The target was a J domain-containing protein from Myxococcia, possibly just one domain of it: MLSDKVLAENLDRIDYYTLLGVARDAPLAQIRDAFHKFAIRFHPDQHIDDVETQRRVLRVFKRGSEGYRVLLDPVLRARYDAAVARGESRLSPDAERTKVVGEAKVGSVADEPLPSDVQPLYTQIADSLRRGDVKNAKAFMMLLGRKSNHPKVQALARDVLEAEQNLLRRR

The starting design was an 83-residue minibinder: SEEEEFEIIEAPADPAVFDIFEFLDLLDEDDDDNENGFSYAKKELSKNPVAKKYFKGAKSLRSLRRAVRRFRKRARKYMRKLQ

Here is the predicted structure of the unmutated complex.
């Protein structure tokens, strides 16, 4: 059993099977049981006073959760096994995204309207920036940035970052 | 039940759940009356059957934050019991 520090420092070299402690041919039931134990060991809501340890636990939990998602889906698992055969440890985000996020289109999409599920968050962030509420803008930008790579969203992300930098300089 | 406690422990492994928990951690409570944020959070959480079940009664970011805090407290209690 590897220590939490060793796991965190070696995440890019450890395949999902090793990270979860299961065999390459483990059935889904074994993978589920292993992830349960993993989630208890590395749960982000554990009471941890040490900031550095909390960061390590979070990194390990996110990677194990990624692995669990991949191994539960037969299509993703087959792709991952092929990646492991090539010497890789992770299924790349591009390989997970067999379909493009619906908002993302060919690179000339600046004139395209924002999708209806993105528009309210975009407006909220823009309003927050106009008010000078950088914390609110940053919180909503975290959500929006994970959902969409539309050029307008990318530009808004730069605006939020600039606003944060300007706030820090005033101090 | 054991199965219910398993569901609660595992829920944050879904990015739809984890991202909303992080969002609430970042957002000031002064902003908990934001309707757009609530609409988005409710939509995202509904993608996960466990989160949908535990958070369907929330009517605002304020009530959602309270429900998430209770949910996390249950997870911590269960983890202490197993250790």
């Amino acid at each position: 059993m590897l220590s939490d520090k060793v796991l965190a420092e070696n995440l890019d070299r450890i395949d999902y099977y090793t990270l979860l402690g299961v065999a390459r041919d483990a059935p889904l039931a074994q993978i589920r049981d292993a992830f349960h134990k993993f989630a208890i060991r590395f749960h982000p809501d554990q009471h941890i006073d040490d900031v550095e340890t909390q960061r390590r636990v979070l990194r390990v939990f996110k990677r194990g959760s990624e692995g669990y998602r991949v191994l539960l889906d037969p299509v993703l698992r087959a792709r991952y096994d092929a990646a492991v055969a090539r010497g890789e440890s992770r299924l790349s985000p591009d390989a997970e995204r067999t379909k493009v996020v619906g908002e993302a289109k060919v690179g000339s999409v600046a004139d395209e309207p924002l999708p209806s599920d993105v528009q309210p968050l975009y407006t909220q962030i823009a309003d927050s920036l106009r008010r000078g509420d950088v914390k609110n803008a940053k919180a909503f930008m975290m959500l929006l940035g994970r959902k969409s790579n539309h050029p307008k969203v990318q530009a808004l992300a730069r605006d939020v970052l600039e606003a944060e930098q300007n706030l820090l300089r005033r101090r | 039940s054991e199965e219910e406690e398993f569901e609660i422990i595992e829920a944050p492994a879904d990015p739809a759940v984890f991202d909303i928990f992080e969002f609430l951690d970042l957002l000031d409570e002064d902003d908990d009356d934001n309707e757009n944020g609530f609409s988005y959070a409710k939509k995202e959480l509904s993608k996960n059957p466990v989160a949908k079940k535990y958070f369907k009664g929330a009517k605002s970011l304020r009530s959602l934050r309270r429900a998430v805090r209770r949910f996390r407290k249950r997870a911590r209690k269960y983890m202490r019991k197993l250790q």

The site had two mostly helical parts. On one side, the target's F35, H36, H43, P44, D45 and F61 met the binder's first, second and fifth helices. On the other, the target's A139, F140, M142 and L143 faced the second helix, the following loop and the third helix. The target's positively charged K62 and R146 lay along that second helix.

All structures and binding changes here were predicted by computation, not observed in experiments. Each trial made replacements in the template, the best binder up to that point.

## Trial 1: E22Y, D31S, M79Q

The binder's E22 formed salt bridges with the target's K62 and R146, D31 hydrogen-bonded to N136 near the like-charged D133, and M79 rested against I40, H43 and Q46. Replacing all three was expected to reduce affinity greatly. The variant could not be placed reliably, and no single replacement could be blamed.

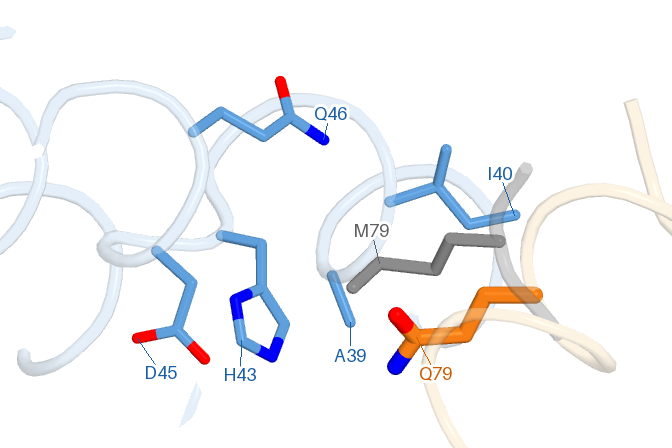
M79Q (old side chain gray, new orange) near the target's I40, H43 and Q46 (blue). The close-ups each come from a single predicted structure, whose polar contacts are dashed; the text counts only contacts that most of the models share.

## Trial 2: D31M

This trial changed only D31, the loop residue beside the target's N136 and D133. Predicted affinity stayed about the same. Methionine merely grazed D133, so any relief from charge repulsion may have been offset by losing the hydrogen bond.

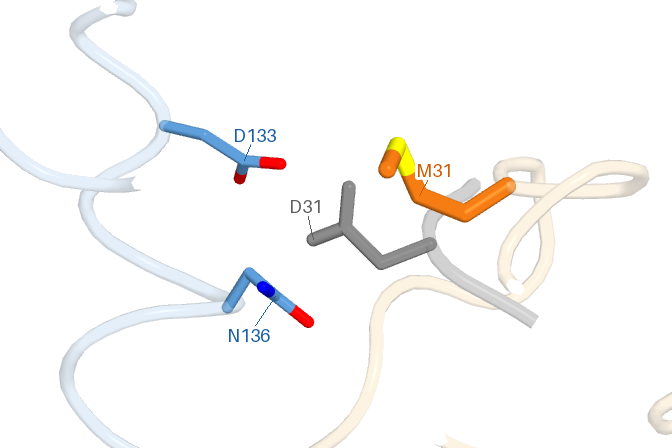
D31M beside the target's D133 and N136.

## Trial 3: E22I

Isoleucine replaced the glutamate bridging the target's K62 and R146. The variant was predicted to bind more weakly. Its position was uncertain, but a hydrocarbon side chain cannot pair with either positive charge.

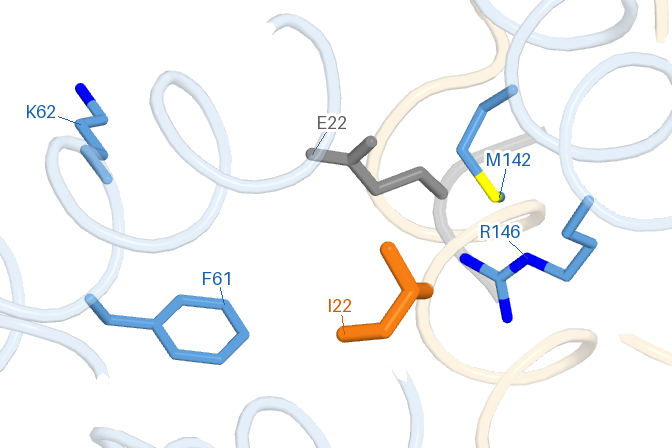
E22I near the target's K62 and R146.

## Trial 4: F23V

The binder's F23 lay on the target's A139, F140 and L143. With valine there, computed affinity hardly changed. Valine touched the same three residues, with small shifts in contacts elsewhere, suggesting that this greasy patch did not require a ring.

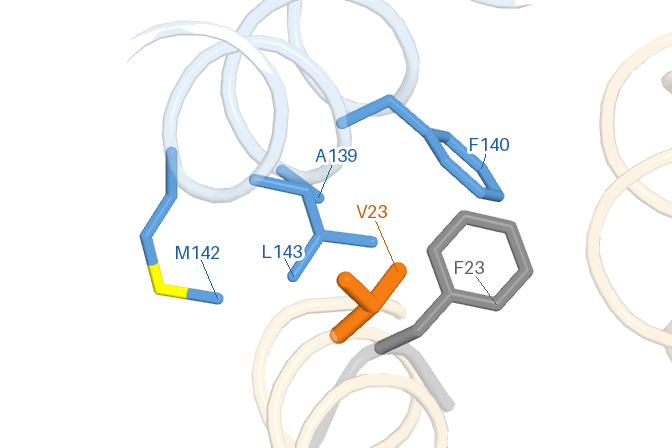
F23V against the target's A139, F140 and L143.

## Trial 5: E22F

Phenylalanine was next to take the place of E22 and its two salt bridges. The modelled interface deteriorated sharply, leaving no trustworthy pose. The charge was probably missed, and a bulky ring may also have been hard to fit.

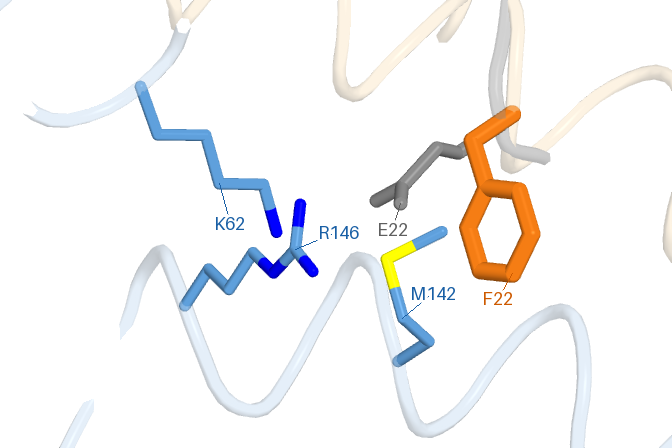
E22F, laid onto the earlier design's pose, near the target's K62, M142 and R146.

## Trial 6: E3L, E22Q

The binder's E3 had no lasting target contact, while E22 held K62 and R146. The pair of replacements was computed to be probably unfavorable, and the binding geometry was unresolved. Glutamine is shaped like glutamate but neutral, again pointing to charge, although E3L clouded the comparison.

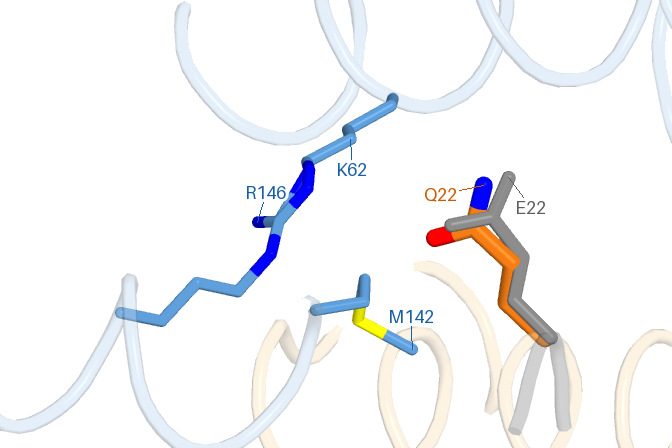
E22Q near the target's K62, M142 and R146.

## Trial 7: P12Y

P12, in the binder's first helix, touched the target's F61. Tyrosine here was expected to enhance affinity, and the variant became the template. Y12 kept F61 and added packing and a hydrogen bond with H43, while the binder's E10 and A13 gained hydrogen bonds to Y68 and S65. The longer, polar-tipped ring apparently reached surface that proline could not.

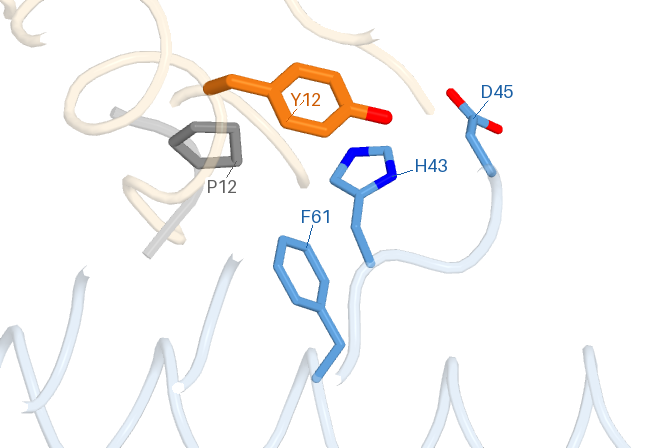
P12Y among the target's H43, D45 and F61.

## Trial 8: F18H, D19G

In the second helix, F18 leaned on the target's L58 and K62, and D19 formed a salt bridge with R146. Together these replacements were expected to hurt badly. Histidine touched only P44, glycine made little contact, and the bridge from E22 to K62 disappeared. Lost packing, lost charge and glycine's tendency to loosen helices could all have contributed.

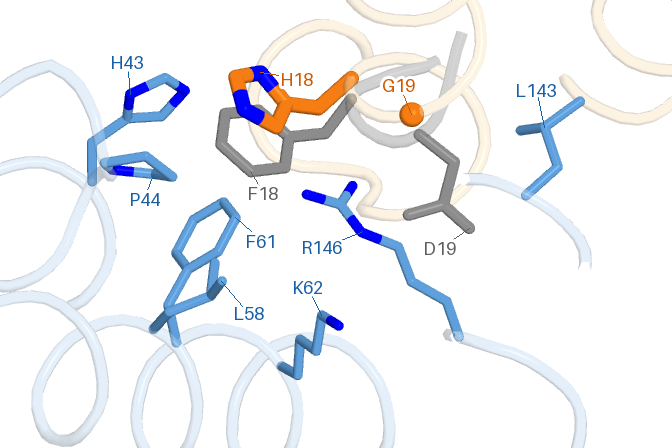
F18H and D19G near the target's P44, L58, K62 and R146.

## Trial 9: P15A, F18Y

The binder's P15 touched the target's S65 and R69, and F18 touched L58 and K62. The modelled interface improved, and both replacements were carried forward. A15 packed against F61 and K62 and made a backbone hydrogen bond to S65, while Y18 spanned H43, P44, L58 and F61. These gains seemed to outweigh a few losses, including E22's bridge to K62, but the credit could not be divided.

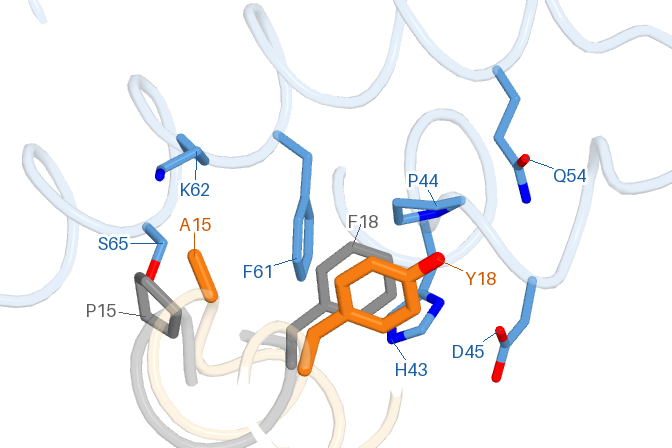
F18Y and P15A near the target's H43, P44, F61, K62 and S65.

## Trial 10: A13S

The binder's A13 sat against the target's F35. Serine left predicted affinity essentially unchanged, and the template stood. The same contact remained, so the added hydroxyl appeared tolerated but of little use.

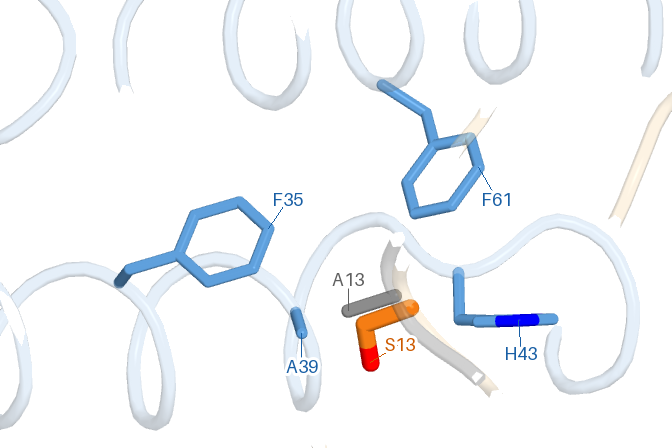
A13S near the target's F35 and F61.

## Trial 11: E10Q, A15G, N36L

E10 touched the target's H36 and hydrogen-bonded to Y68, A15 contacted F61, K62 and S65, and the binder's N36 touched Q124. The combination was computed to be unfavorable. Q10 retained only packing on Y68, G15 barely reached the target, and R72 lost its salt bridge to the target's D45. Leucine's added contacts with P120 and F140 apparently did not compensate.

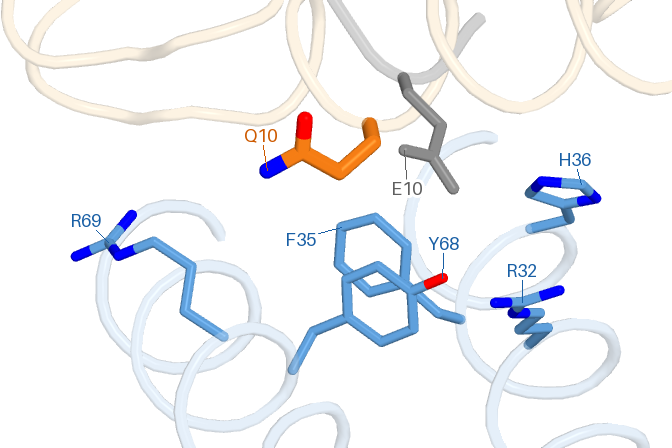
E10Q near the target's R32, H36 and Y68.

## Trial 12: F6L, A13S, Y54A

F6 rested on the target's H36 and A13 on F35, while the binder's Y54, in the fourth helix, had no steady target contact. This variant was predicted to bind much more tightly and became the template. L6 kept H36, S13 touched F35 and F61, and E3 gained a salt bridge to the target's R32. A54 stayed off the interface.

These modest changes did not fully explain the gain. Since A13S alone had been neutral, the other replacements or the combination probably mattered, perhaps by helping the first helix settle.

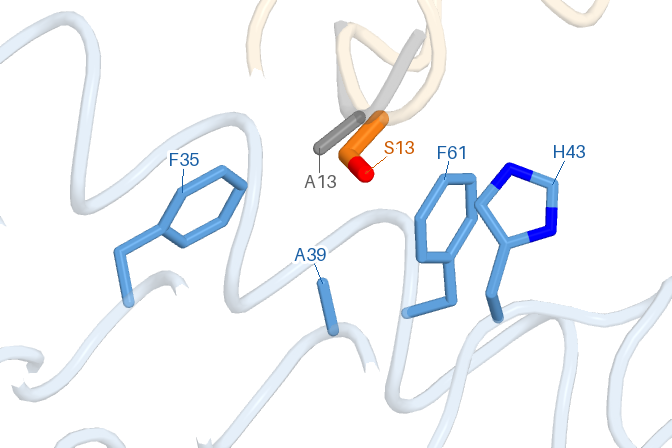
A13S among the target's F35, A39, H43 and F61.

## Trial 13: D19E

By now the binder's D19 bridged both K62 and R146 on the target. Lengthening it to glutamate was expected to reduce affinity. E19 kept R146 and touched L143 but lost K62, suggesting that reach mattered as well as charge.

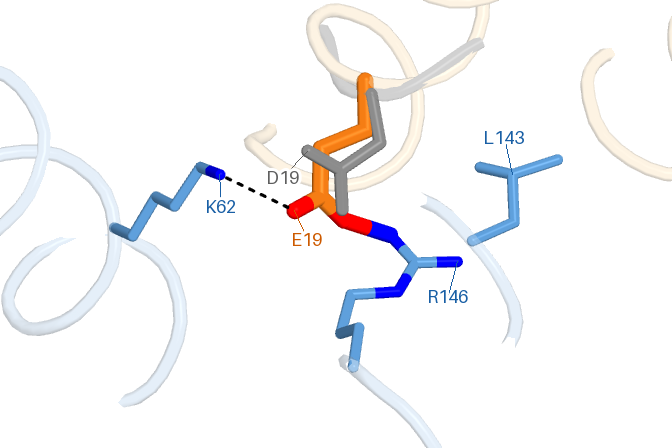
D19E near the target's K62, L143 and R146.

## Trial 14: S13A, A15P

This trial restored two starting residues, replacing S13, on the target's F35 and F61, and A15, on K62 and S65. Binding was predicted to be far weaker. P15 only packed against S65, and E3 lost its bridge to R32. Proline lacks a backbone NH, which may explain the missing hydrogen bond at position 15, though A13 formed one to S65 instead.

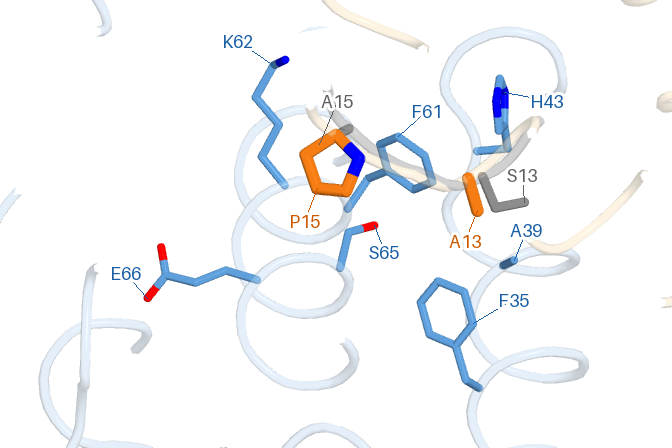
S13A and A15P near the target's F35, F61, K62 and S65.

## Trial 15: E10Q

The template's E10 formed a salt bridge with the target's R32 and hydrogen bonds with H36 and Y68. Swapping its acid for an amide was computed to be strongly unfavorable. Q10 only brushed Y68, and the contacts from E3 to R32 and L6 to H36 vanished too. The carboxylate seemed to anchor this whole end of the first helix.

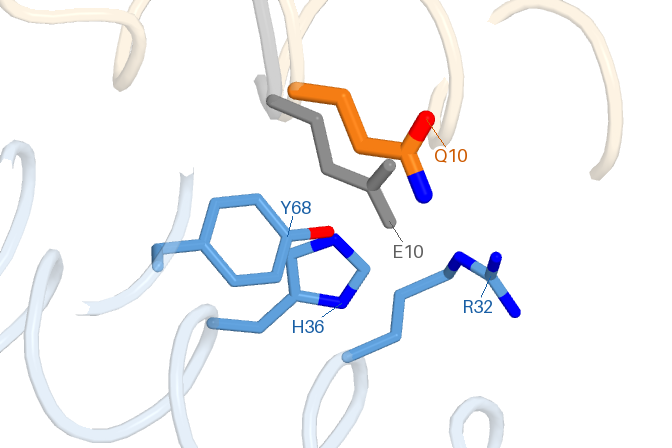
E10Q beside the target's R32, H36 and Y68.

## Trial 16: L6Y, A15P, N36D

L6 touched the target's H36, A15 contacted K62 and S65, and the binder's N36 hydrogen-bonded to Q124. With all three replaced, the modelled interface deteriorated. Y6 added R32 and D36 kept Q124, but P15 lacked alanine's backbone hydrogen bond and Y18 lost F61. Despite new contacts from neighboring residues, proline was again a suspect, though it was never tested alone.

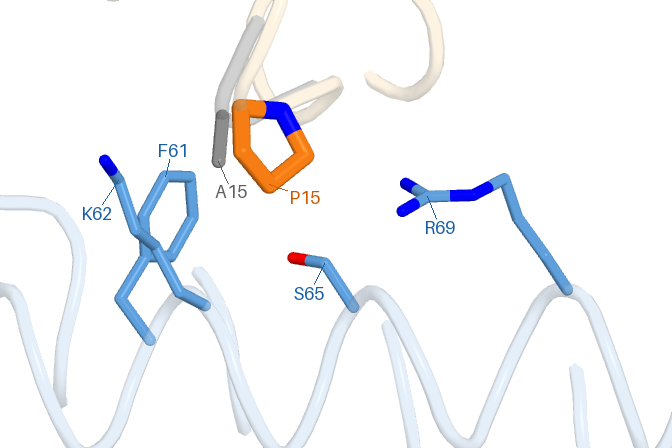
A15P near the target's F61, K62, S65 and R69.

## Trial 17: E3V, A15F, Y18V

E3 paired with the target's R32, A15 sat against K62 and S65, and Y18 covered H43, P44, L58 and F61. The replacements were expected to hurt considerably. V3 had no steady partner, F15 touched R69 instead, V18 scarcely met F61, and D19 lost K62. Valine was probably too short for position 18, and phenylalanine may have been too large for 15.

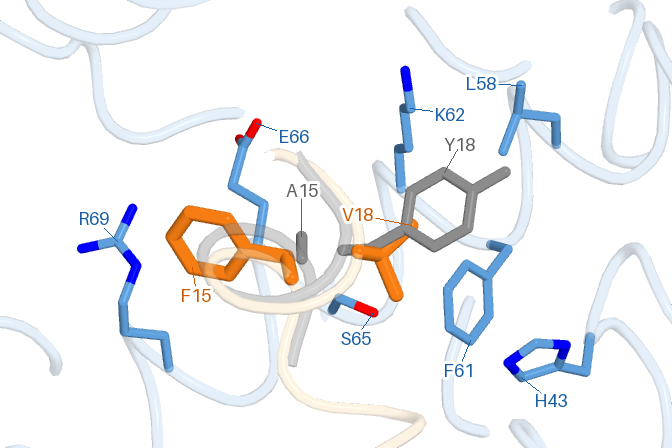
Y18V and A15F near the target's H43, L58, F61 and R69.

## Trial 18: E3Q, L6D, D19V

The binder's E3 bridged to the target's R32, L6 touched H36, and D19 bridged K62 and R146. A large drop in affinity was predicted. D6 still touched H36 and V19 packed against M142 and R146, but Q3 held nothing. Losing the salt bridges at positions 3 and 19 was a likely cause.

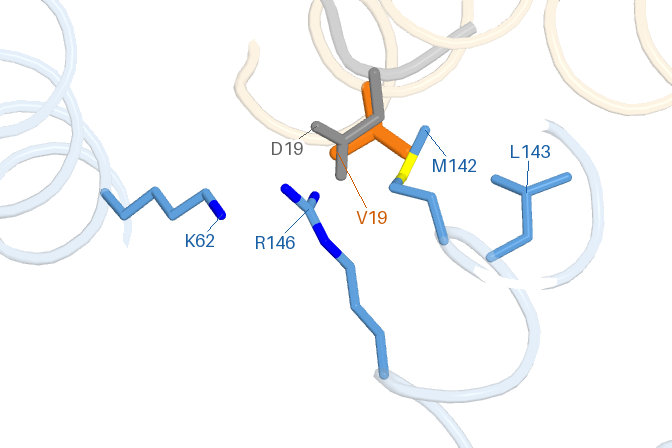
D19V near the target's K62, M142 and R146.

## What the predictions favored

The best design came from trial 12 and carried F6L, P12Y, A13S, P15A, F18Y and Y54A. It was predicted, with a confidently modelled interface, to bind far more tightly than the start: SEEEELEIIEAYSDAAVYDIFEFLDLLDEDDDDNENGFSYAKKELSKNPVAKKAFKGAKSLRSLRRAVRRFRKRARKYMRKLQ

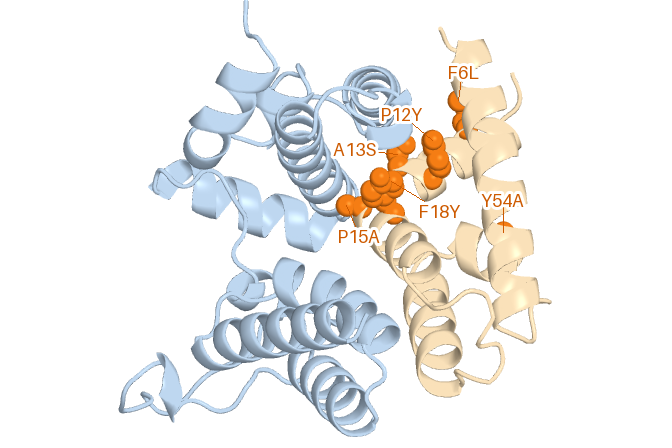
The final complex, with the target pale blue, the binder pale orange and side chains that differ from the start as orange spheres.

The predictions favored binder acids facing the target's positive charges: glutamate at 10 for R32, H36 and Y68, aspartate at 19 for K62 and R146, and glutamate at 22 for R146. E3, also paired with R32, had weaker support.

Around the target's H43 and F61, they favored tyrosine at binder position 12 and, as a pair, alanine at 15 with tyrosine at 18. Phenylalanine or valine at 23 suited the hydrophobic A139, F140 and L143, while positions 13 and 31 tolerated the single replacements tried. The binder's R72 and R76 paired with the target's D45 but were never varied.

The changes to avoid were neutralizing E10, making position 22 hydrophobic and lengthening D19. On evidence from combined replacements only, the predictions also disfavored removing the charge at 19, shrinking the ring at 18, and putting proline, glycine or a bulky ring at 15.